# Fitting a nanobody to NrdR

How does a binder cover a greasy patch while satisfying the charges around it? That is the problem posed by this site on the bacterial transcriptional repressor NrdR, where helices present nonpolar side chains beside arginines and aspartates. All the structures and binding effects described here come from computation, not from laboratory measurement.

Target sequence: MNCPVVKKDGRREPFDRGKILAGLKKACEKRPVSMERLEEVVGEIEASLQDRTEKEIPSSEVGEAIMRKLHDLDPVAYVRFASVYREFKDVNQFMDELKGFLTEKKKE

Starting nanobody: EVQLQASGGGLVQAGGSLRLSCAASRSISDFIVIGWYRQAPGKQRELVASIYIGGRTSYPDSVKGRFAISRDNAENTVYLQMNSLKPEDTAVYYCNTFDSKLRDFWGQGTQVTVSS

Structure prediction before any mutation:
């Protein structure tokens, strides 16, 4: 992966699969997710970003890709990462937003 | 602090059904996510069902269509309905939850044995 990652503040960094792996490992701490599975997920994220025609990858796009993979991997890891990634300081605020996103349709 | 008590395991023939229960010692209304996991001898514990506070459920392909997770906030209990059971579903099943204070809790396991 040769495309730089563009941070929110406009800074550019090289794409670093090691940072993605470190974030996944932190989110999955003490969760029943093997290191082998985490390495596979990093490869899947990298592959999903390689289809770009653009020369740069927004850091938000990397974060969203991580969240999509964590959602399938382990629900607790997903919530942990999302709470940090979306910069919520209040778990209740985070829960309200998750309820809106994760709610099944109401039955009447 | 919460205690989780899983029950409902047992011996069942292939093709059969079981319903597991996970009873909590307090209200589950603020549990952000509740999950069922299983562990066969010599294997890693693996997720088989999850339900989020908003009601969304998720399953791996190995059990999708056969297992259904549900919650009953009034009874402080989470269920796993397991249908069309196969010998490879044999494992100890555990429930796990993550509450609004970002604390996770594991229940003790219940043995499920599926004979061919």
């Amino acid at each position: 992966m040769n495309c730089p990652v563009v941070k929110k503040d406009g800074r550019r960094e090289p794409f670093d699969r090691g940072k993605i792996l470190a974030g996944l490992k932190k989110a999955c701490e003490k969760r029943p997710v093997s290191m082998e599975r985490l390495e596979e997920v990093v490869g899947e994220i990298e592959a999903s970003l390689q289809d770009r025609t653009e020369k740069e990858i927004p850091s938000s796009e990397v974060g969203e890709a991580i969240m999509r993979k964590l959602h399938d991997l382990d629900p607790v890891a997903y919530v942990r990462f999302a709470s940090v990634y979306r910069e919520f300081k209040d778990v209740n605020q985070f829960m309200d937003e998750l309820k809106g996103f994760l709610t099944e349709k109401k039955k009447e | 602090e919460v205690q989780l008590q899983a029950s409902g395991g047992g011996l069942v023939q292939a093709g059969g059904s079981l319903r597991l229960s996970c009873a909590a010692s307090r209200s589950i209304s603020d549990f952000i996510v509740i999950g069922w996991y299983r562990q066969a001898p010599g294997k890693q514990r693996e997720l088989v069902a999850s339900i989020y506070i908003g009601g969304r459920t998720s399953y791996p392909d190995s059990v999708k269509g056969r297992f259904a997770i549900s919650r009953d906030n009034a009874e402080n209990t989470v269920y796993l309905q397991m249908n069309s059971l196969k010998p490879e579903d044999t494992a100890v099943y555990y429930c796990n939850t993550f509450d609004s204070k970002l604390r996770d809790f594991w229940g003790q396991g219940t043995q499920v044995t599926v004979s061919s």

Residues are numbered sequentially along each chain, with no antibody numbering scheme. Each design is made from, and compared with, the baseline: the best design so far.

## Design 1: F98→R

In the binder's CDR3, F98 lies against target V76, V79 and R80. What happens if it becomes arginine?

Prediction: The substitution is disfavored by the calculation, and the baseline stays. No reliable binding pose emerges. A positive charge probably sits poorly between the valines and the like-charged R80.

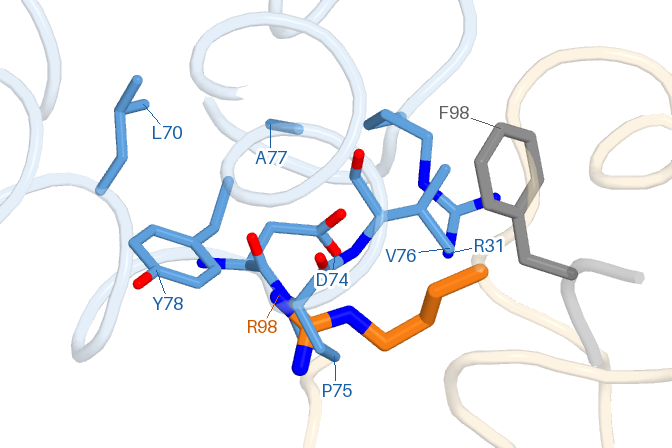
F98→R overlaid on the earlier pose near target R31, P75 and V76, with the old side chain gray, the new one orange and target residues blue. The close-ups each come from a single predicted structure, whose polar contacts are dashed; some don't hold up in repeat predictions, and the text doesn't count them.

## Design 2: Y52→R

The binder's Y52, in CDR2, touches target H71, P75, Y78 and L102. Can arginine take its place?

Prediction: The calculation disfavors arginine, so tyrosine remains. The model cannot place this binder with confidence. A flexible, charged chain is likely a poor replacement for a ring on this largely nonpolar surface.

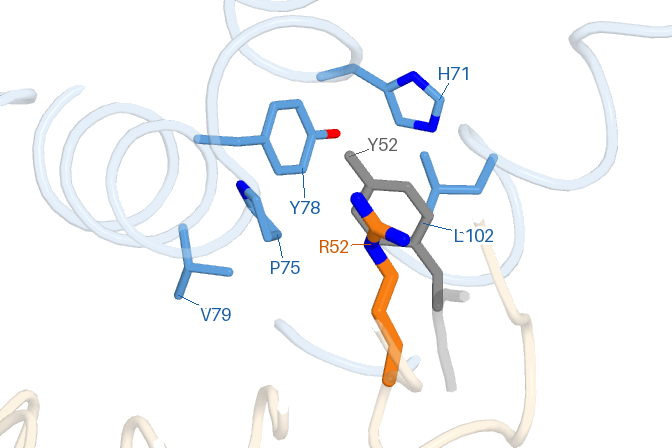
Y52→R with target H71, P75, Y78 and L102.

## Design 3: Y52→L and F98→H

The binder's Y52 and F98 both contact the target stretch from H71 to R80. How do leucine and histidine fare in their places?

Prediction: The pair is disfavored and set aside. The pose is uncertain. Leucine offers less surface than tyrosine and histidine is more polar than phenylalanine, but either or both could be responsible.

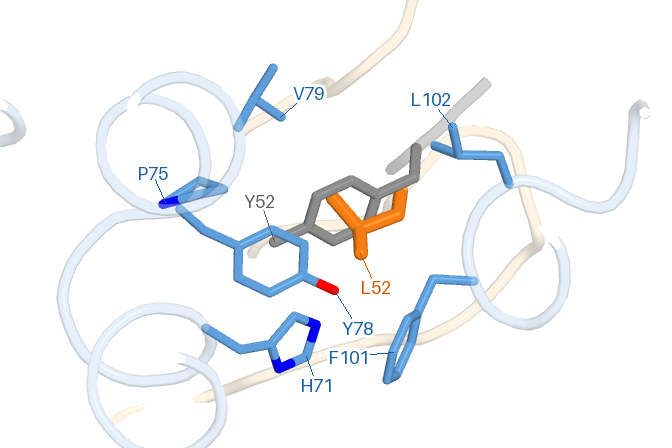
Y52→L with target H71, P75, Y78 and L102.

## Design 4: I32→L and D104→Q

Binder I32, in CDR1, touches target V79, while binder D104, in CDR3, forms salt bridges with target R31 and R80. What follows from reshaping one and neutralizing the other?

Prediction: The calculation disfavors this design, leaving the baseline unchanged. No dependable pose results. Losing the charge is a plausible cause, although its effect cannot be separated from the leucine's.

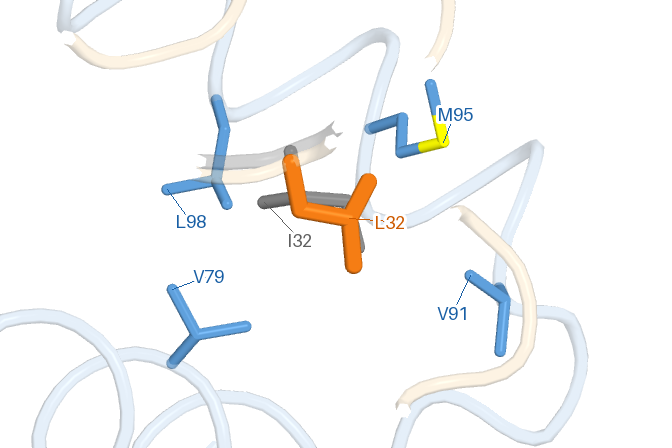
I32→L overlaid on the earlier pose, with target V79, V91, M95 and L98.

## Design 5: D30→V

The binder's D30, in CDR1, only grazes target M95. Does a nonpolar valine suit this spot?

Prediction: Valine is disfavored, and aspartate stays. The model settles on no clear arrangement, an outcome that so faint a contact does not explain.

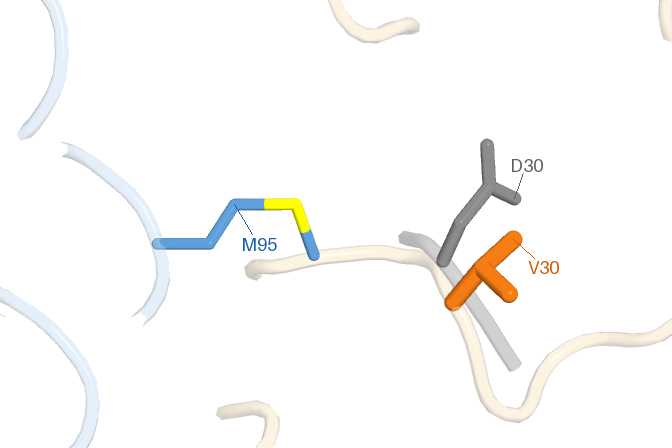
D30→V with target M95.

## Design 6: G55→P

Binder G55, in CDR2, brushes target L102 and E104. What does a rigid proline do here?

Prediction: The calculation is essentially indifferent, and the baseline keeps glycine. Proline just reaches target T103. Elsewhere, binder I32 meets target L98 and the binder's own L102 meets target F94, without an overall gain.

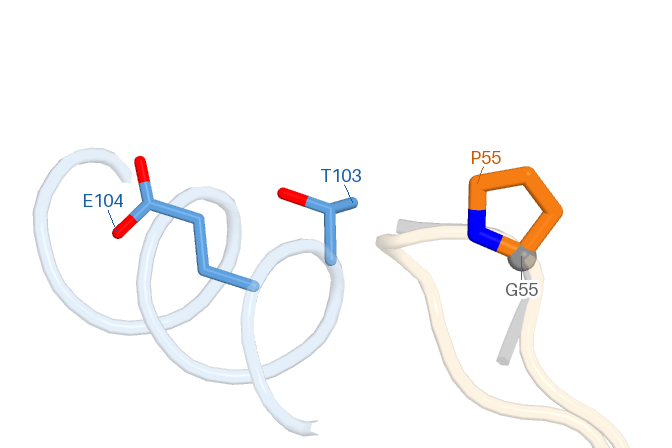
G55→P with target T103 and E104.

## Design 7: V33→L

In CDR1, binder V33 rests on target P75 and V76. How does the longer leucine compare?

Prediction: It is disfavored by the calculation, so valine is retained. With no trustworthy pose, crowding against the target helix is only a reasonable guess.

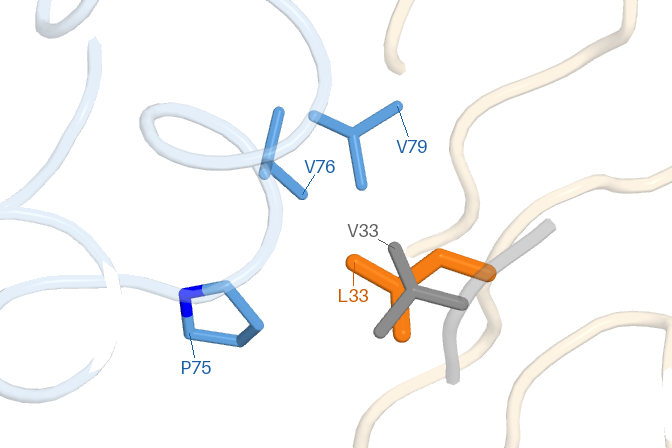
V33→L with target P75, V76 and V79.

## Design 8: R56→H

The binder's R56, in CDR2, hydrogen-bonds to the backbone of target F101. It also touches target L102 and shares a backbone-to-backbone hydrogen bond with it. What changes with histidine?

Prediction: Histidine is favored by the calculation and enters the baseline. It gives up those hydrogen bonds, forms one with target H71 and still contacts L102. A compact polar ring may fit between these residues better than a long, mobile arginine.

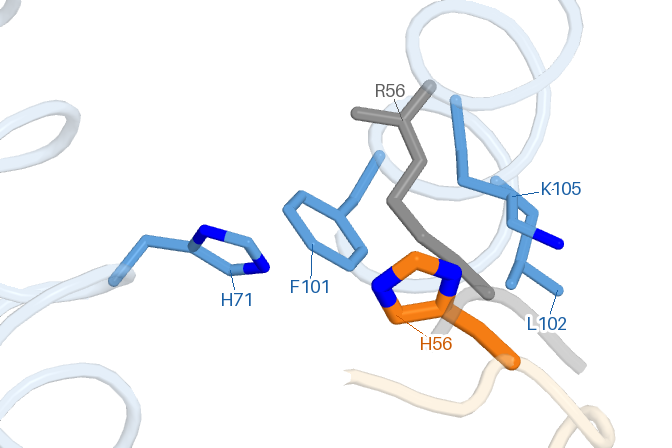
R56→H with target H71, F101, L102 and K105.

## Design 9: S58→N

Nearby in CDR2, binder S58 makes only glancing contact with target H71. What does asparagine do in its place?

Prediction: The calculation favors the substitution, which is carried forward. N58 lies against target H71 and hydrogen-bonds to its backbone and to target D72. Binder Y52 also gains contact with target V79. The longer amide apparently reaches polar partners that serine cannot.

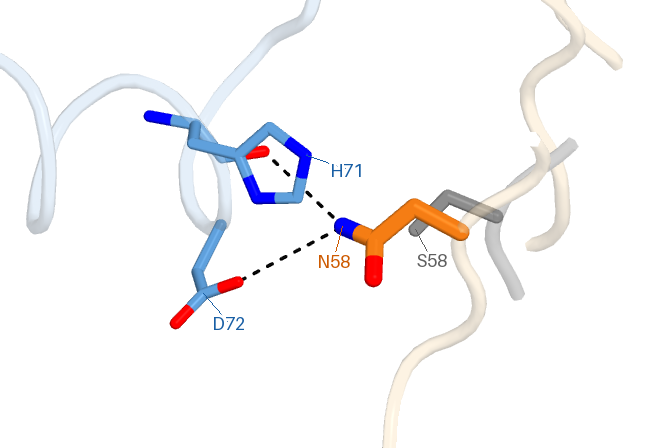
S58→N with target H71 and D72.

## Design 10: F98→M

Binder F98 still touches target V76, V79 and R80. Can methionine stand in for the ring?

Prediction: This design is favored and becomes the baseline. M98 keeps the valines but leaves R80. Binder Y52 trades target V79 and L102 for F94 and L98, and binder I53 reaches target V91. A flexible nonpolar chain may let the binder settle more closely against the target's last helix.

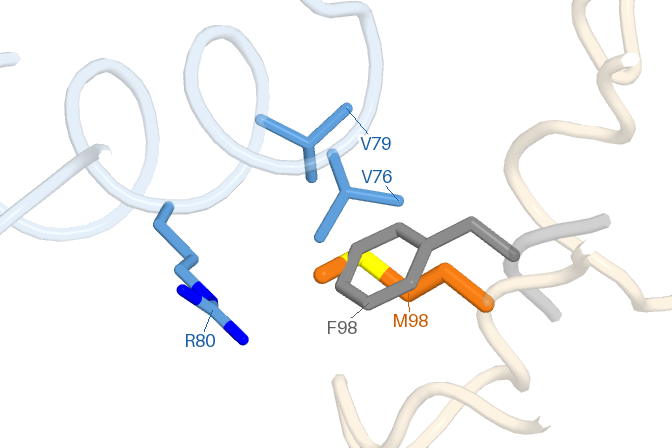
F98→M with target V76, V79 and R80.

## Design 11: M98→V

The binder's M98 spans target V76 and V79. How does a shorter, branched valine behave?

Prediction: Valine is strongly disfavored, and methionine stays. V98 touches only V76, and the contacts just gained by binder Y52 and I53 disappear. New ones, from binder I32 to target M95 and binder L102 to target R80, do not compensate. This position seems to need reach as well as nonpolar character.

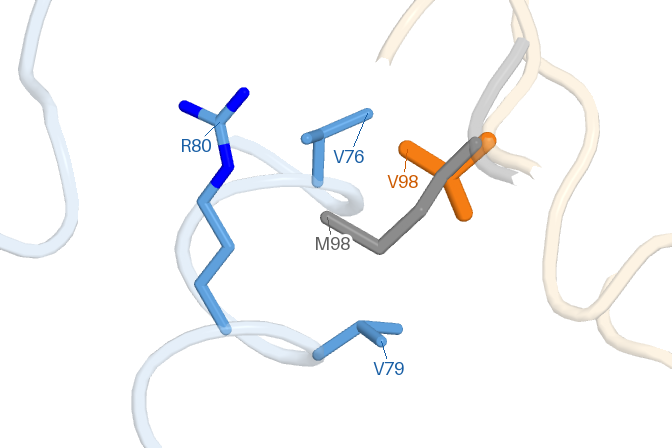
M98→V with target V76, V79 and R80.

## Design 12: S50→L and Y52→F

In CDR2, binder S50 touches target P75, and binder Y52 meets target H71, P75, Y78, F94 and L98. What if both become more hydrophobic?

Prediction: The calculation strongly disfavors the combination, and neither substitution is kept. The binder has no convincing placement. Leucine may crowd P75, but this design alone cannot separate that from the loss of tyrosine's hydroxyl.

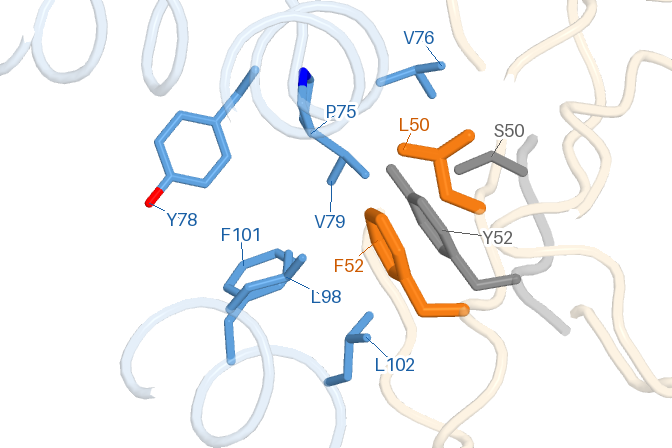
S50→L and Y52→F with target P75, V76, Y78 and L98.

## Design 13: I32→F and Y52→F

Binder I32 now touches target V79 and F94, while binder Y52 lies against target H71, P75, Y78, F94 and L98. How does phenylalanine fare at both positions?

Prediction: The pair is favored by the calculation, and both join the baseline. F32 extends to target F88, D90 and V91, F52 preserves tyrosine's contacts, and binder V33 gains contact with target V76. Fuller coverage of the nonpolar patch is a plausible reason, though neither substitution is tested alone. Because F52 is accommodated here, S50→L becomes the likelier problem in Design 12.

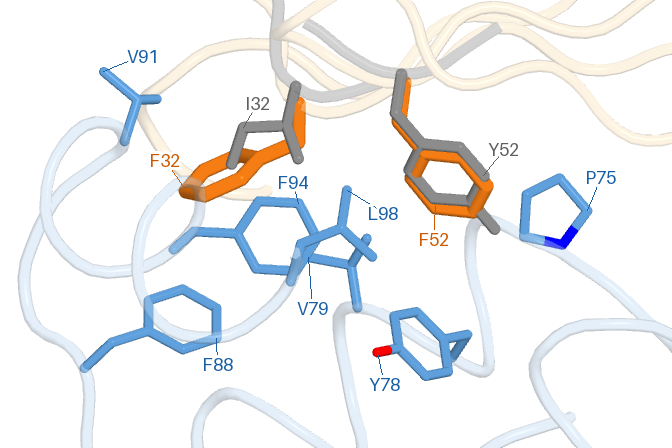
I32→F and Y52→F with target P75, Y78, V79, F88, V91 and F94.

## Design 14: N96→S

At the base of CDR3, binder N96 hydrogen-bonds to target R31. Can the smaller serine do the same job?

Prediction: Serine is disfavored, so asparagine remains. The hydrogen bond survives, but binder F32 moves from target F88 and D90 toward M95 and L98. Binder F52 loses target F94, while binder Y37 gains contact with target D74. Asparagine's length may help set how the whole binder sits.

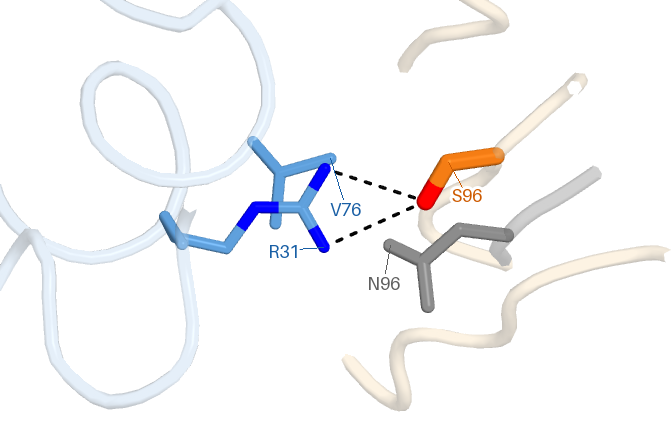
N96→S with target R31 and V76.

## Design 15: F32→P

The binder's F32 contacts target V79, F88, D90, V91 and F94. What is the effect of proline?

Prediction: The calculation disfavors proline, and the baseline holds. P32 retains only V79, and binder Q44 loses target S34. The small ring probably leaves much of the patch uncovered and may also constrain CDR1.

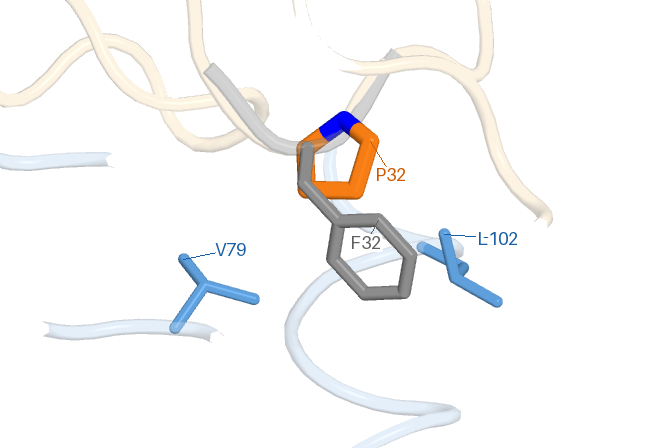
F32→P, with the old binder overlaid on the new pose, beside target V79 and L102.

## Design 16: N96→W

Binder N96 pairs with target R31 through a hydrogen bond. How does tryptophan compare?

Prediction: It is strongly disfavored by the calculation and is not kept. The model finds no secure pose. The bulky ring probably crowds R31 and cannot accept its hydrogen bond. Together with serine, this suggests that both size and polarity matter here.

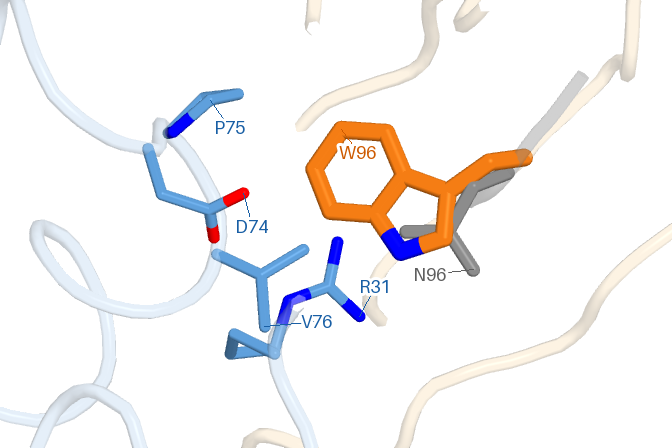
N96→W overlaid on the earlier pose, with target R31, D74, P75 and V76.

## Design 17: D104→Y

Binder D104 forms salt bridges with target R31 and R80 and touches target V76. What does tyrosine offer instead?

Prediction: The calculation strongly disfavors tyrosine, so aspartate stays. Y104 lies against V76 and R80, but the salt bridges vanish. Binder F32 exchanges target F88 and D90 for M95, binder F52 exchanges F94 for V79, and binder V33 also reaches V79. Nonpolar contact apparently cannot replace the negative charge, consistent with the glutamine in Design 4.

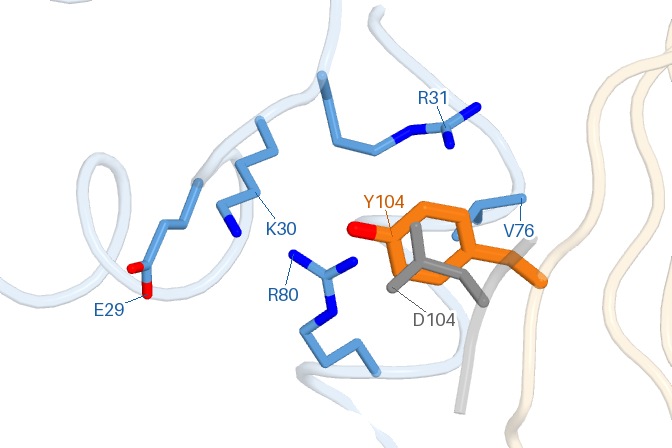
D104→Y with target R31, V76 and R80.

## The final design

Design 13 is the best overall, carrying I32→F, Y52→F, R56→H, S58→N and F98→M. The calculation strongly favors it over the starting nanobody and models its interface with confidence.

Final sequence: EVQLQASGGGLVQAGGSLRLSCAASRSISDFFVIGWYRQAPGKQRELVASIFIGGHTNYPDSVKGRFAISRDNAENTVYLQMNSLKPEDTAVYYCNTMDSKLRDFWGQGTQVTVSS

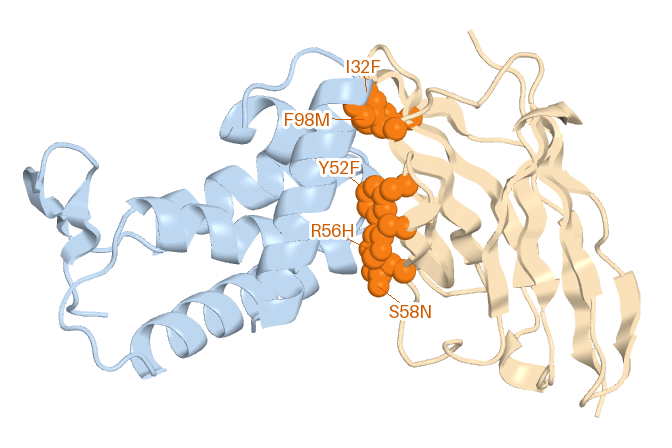
The final complex, with the target pale blue, the binder pale orange and the side chains that differ from the start as orange spheres.

## What this target wants

The predictions favor nonpolar side chains of the right shape at the center. On the binder, that means a large aromatic at 32 for target V79, F88, V91 and F94, another aromatic at 52 for P75, Y78 and L98, and a long, flexible methionine at 98 for V76 and V79. The binder's compact V33 and S50 sit against target P75, and its I53 covers target V91, F94 and M95.

Around the edge, they favor matched polar groups. Binder H56 and N58 engage target H71 and D72. Binder N96 and framework Y37 hydrogen-bond to target R31, while the negative charge of binder D104 pairs with target R31 and R80.

The predictions argue against arginine at binder positions 52 or 98, short side chains at 32 or 98, valine at 30, and extra bulk at 33 or, less certainly, 50. They also disfavor shrinking or greatly enlarging N96, and giving up the charge of D104.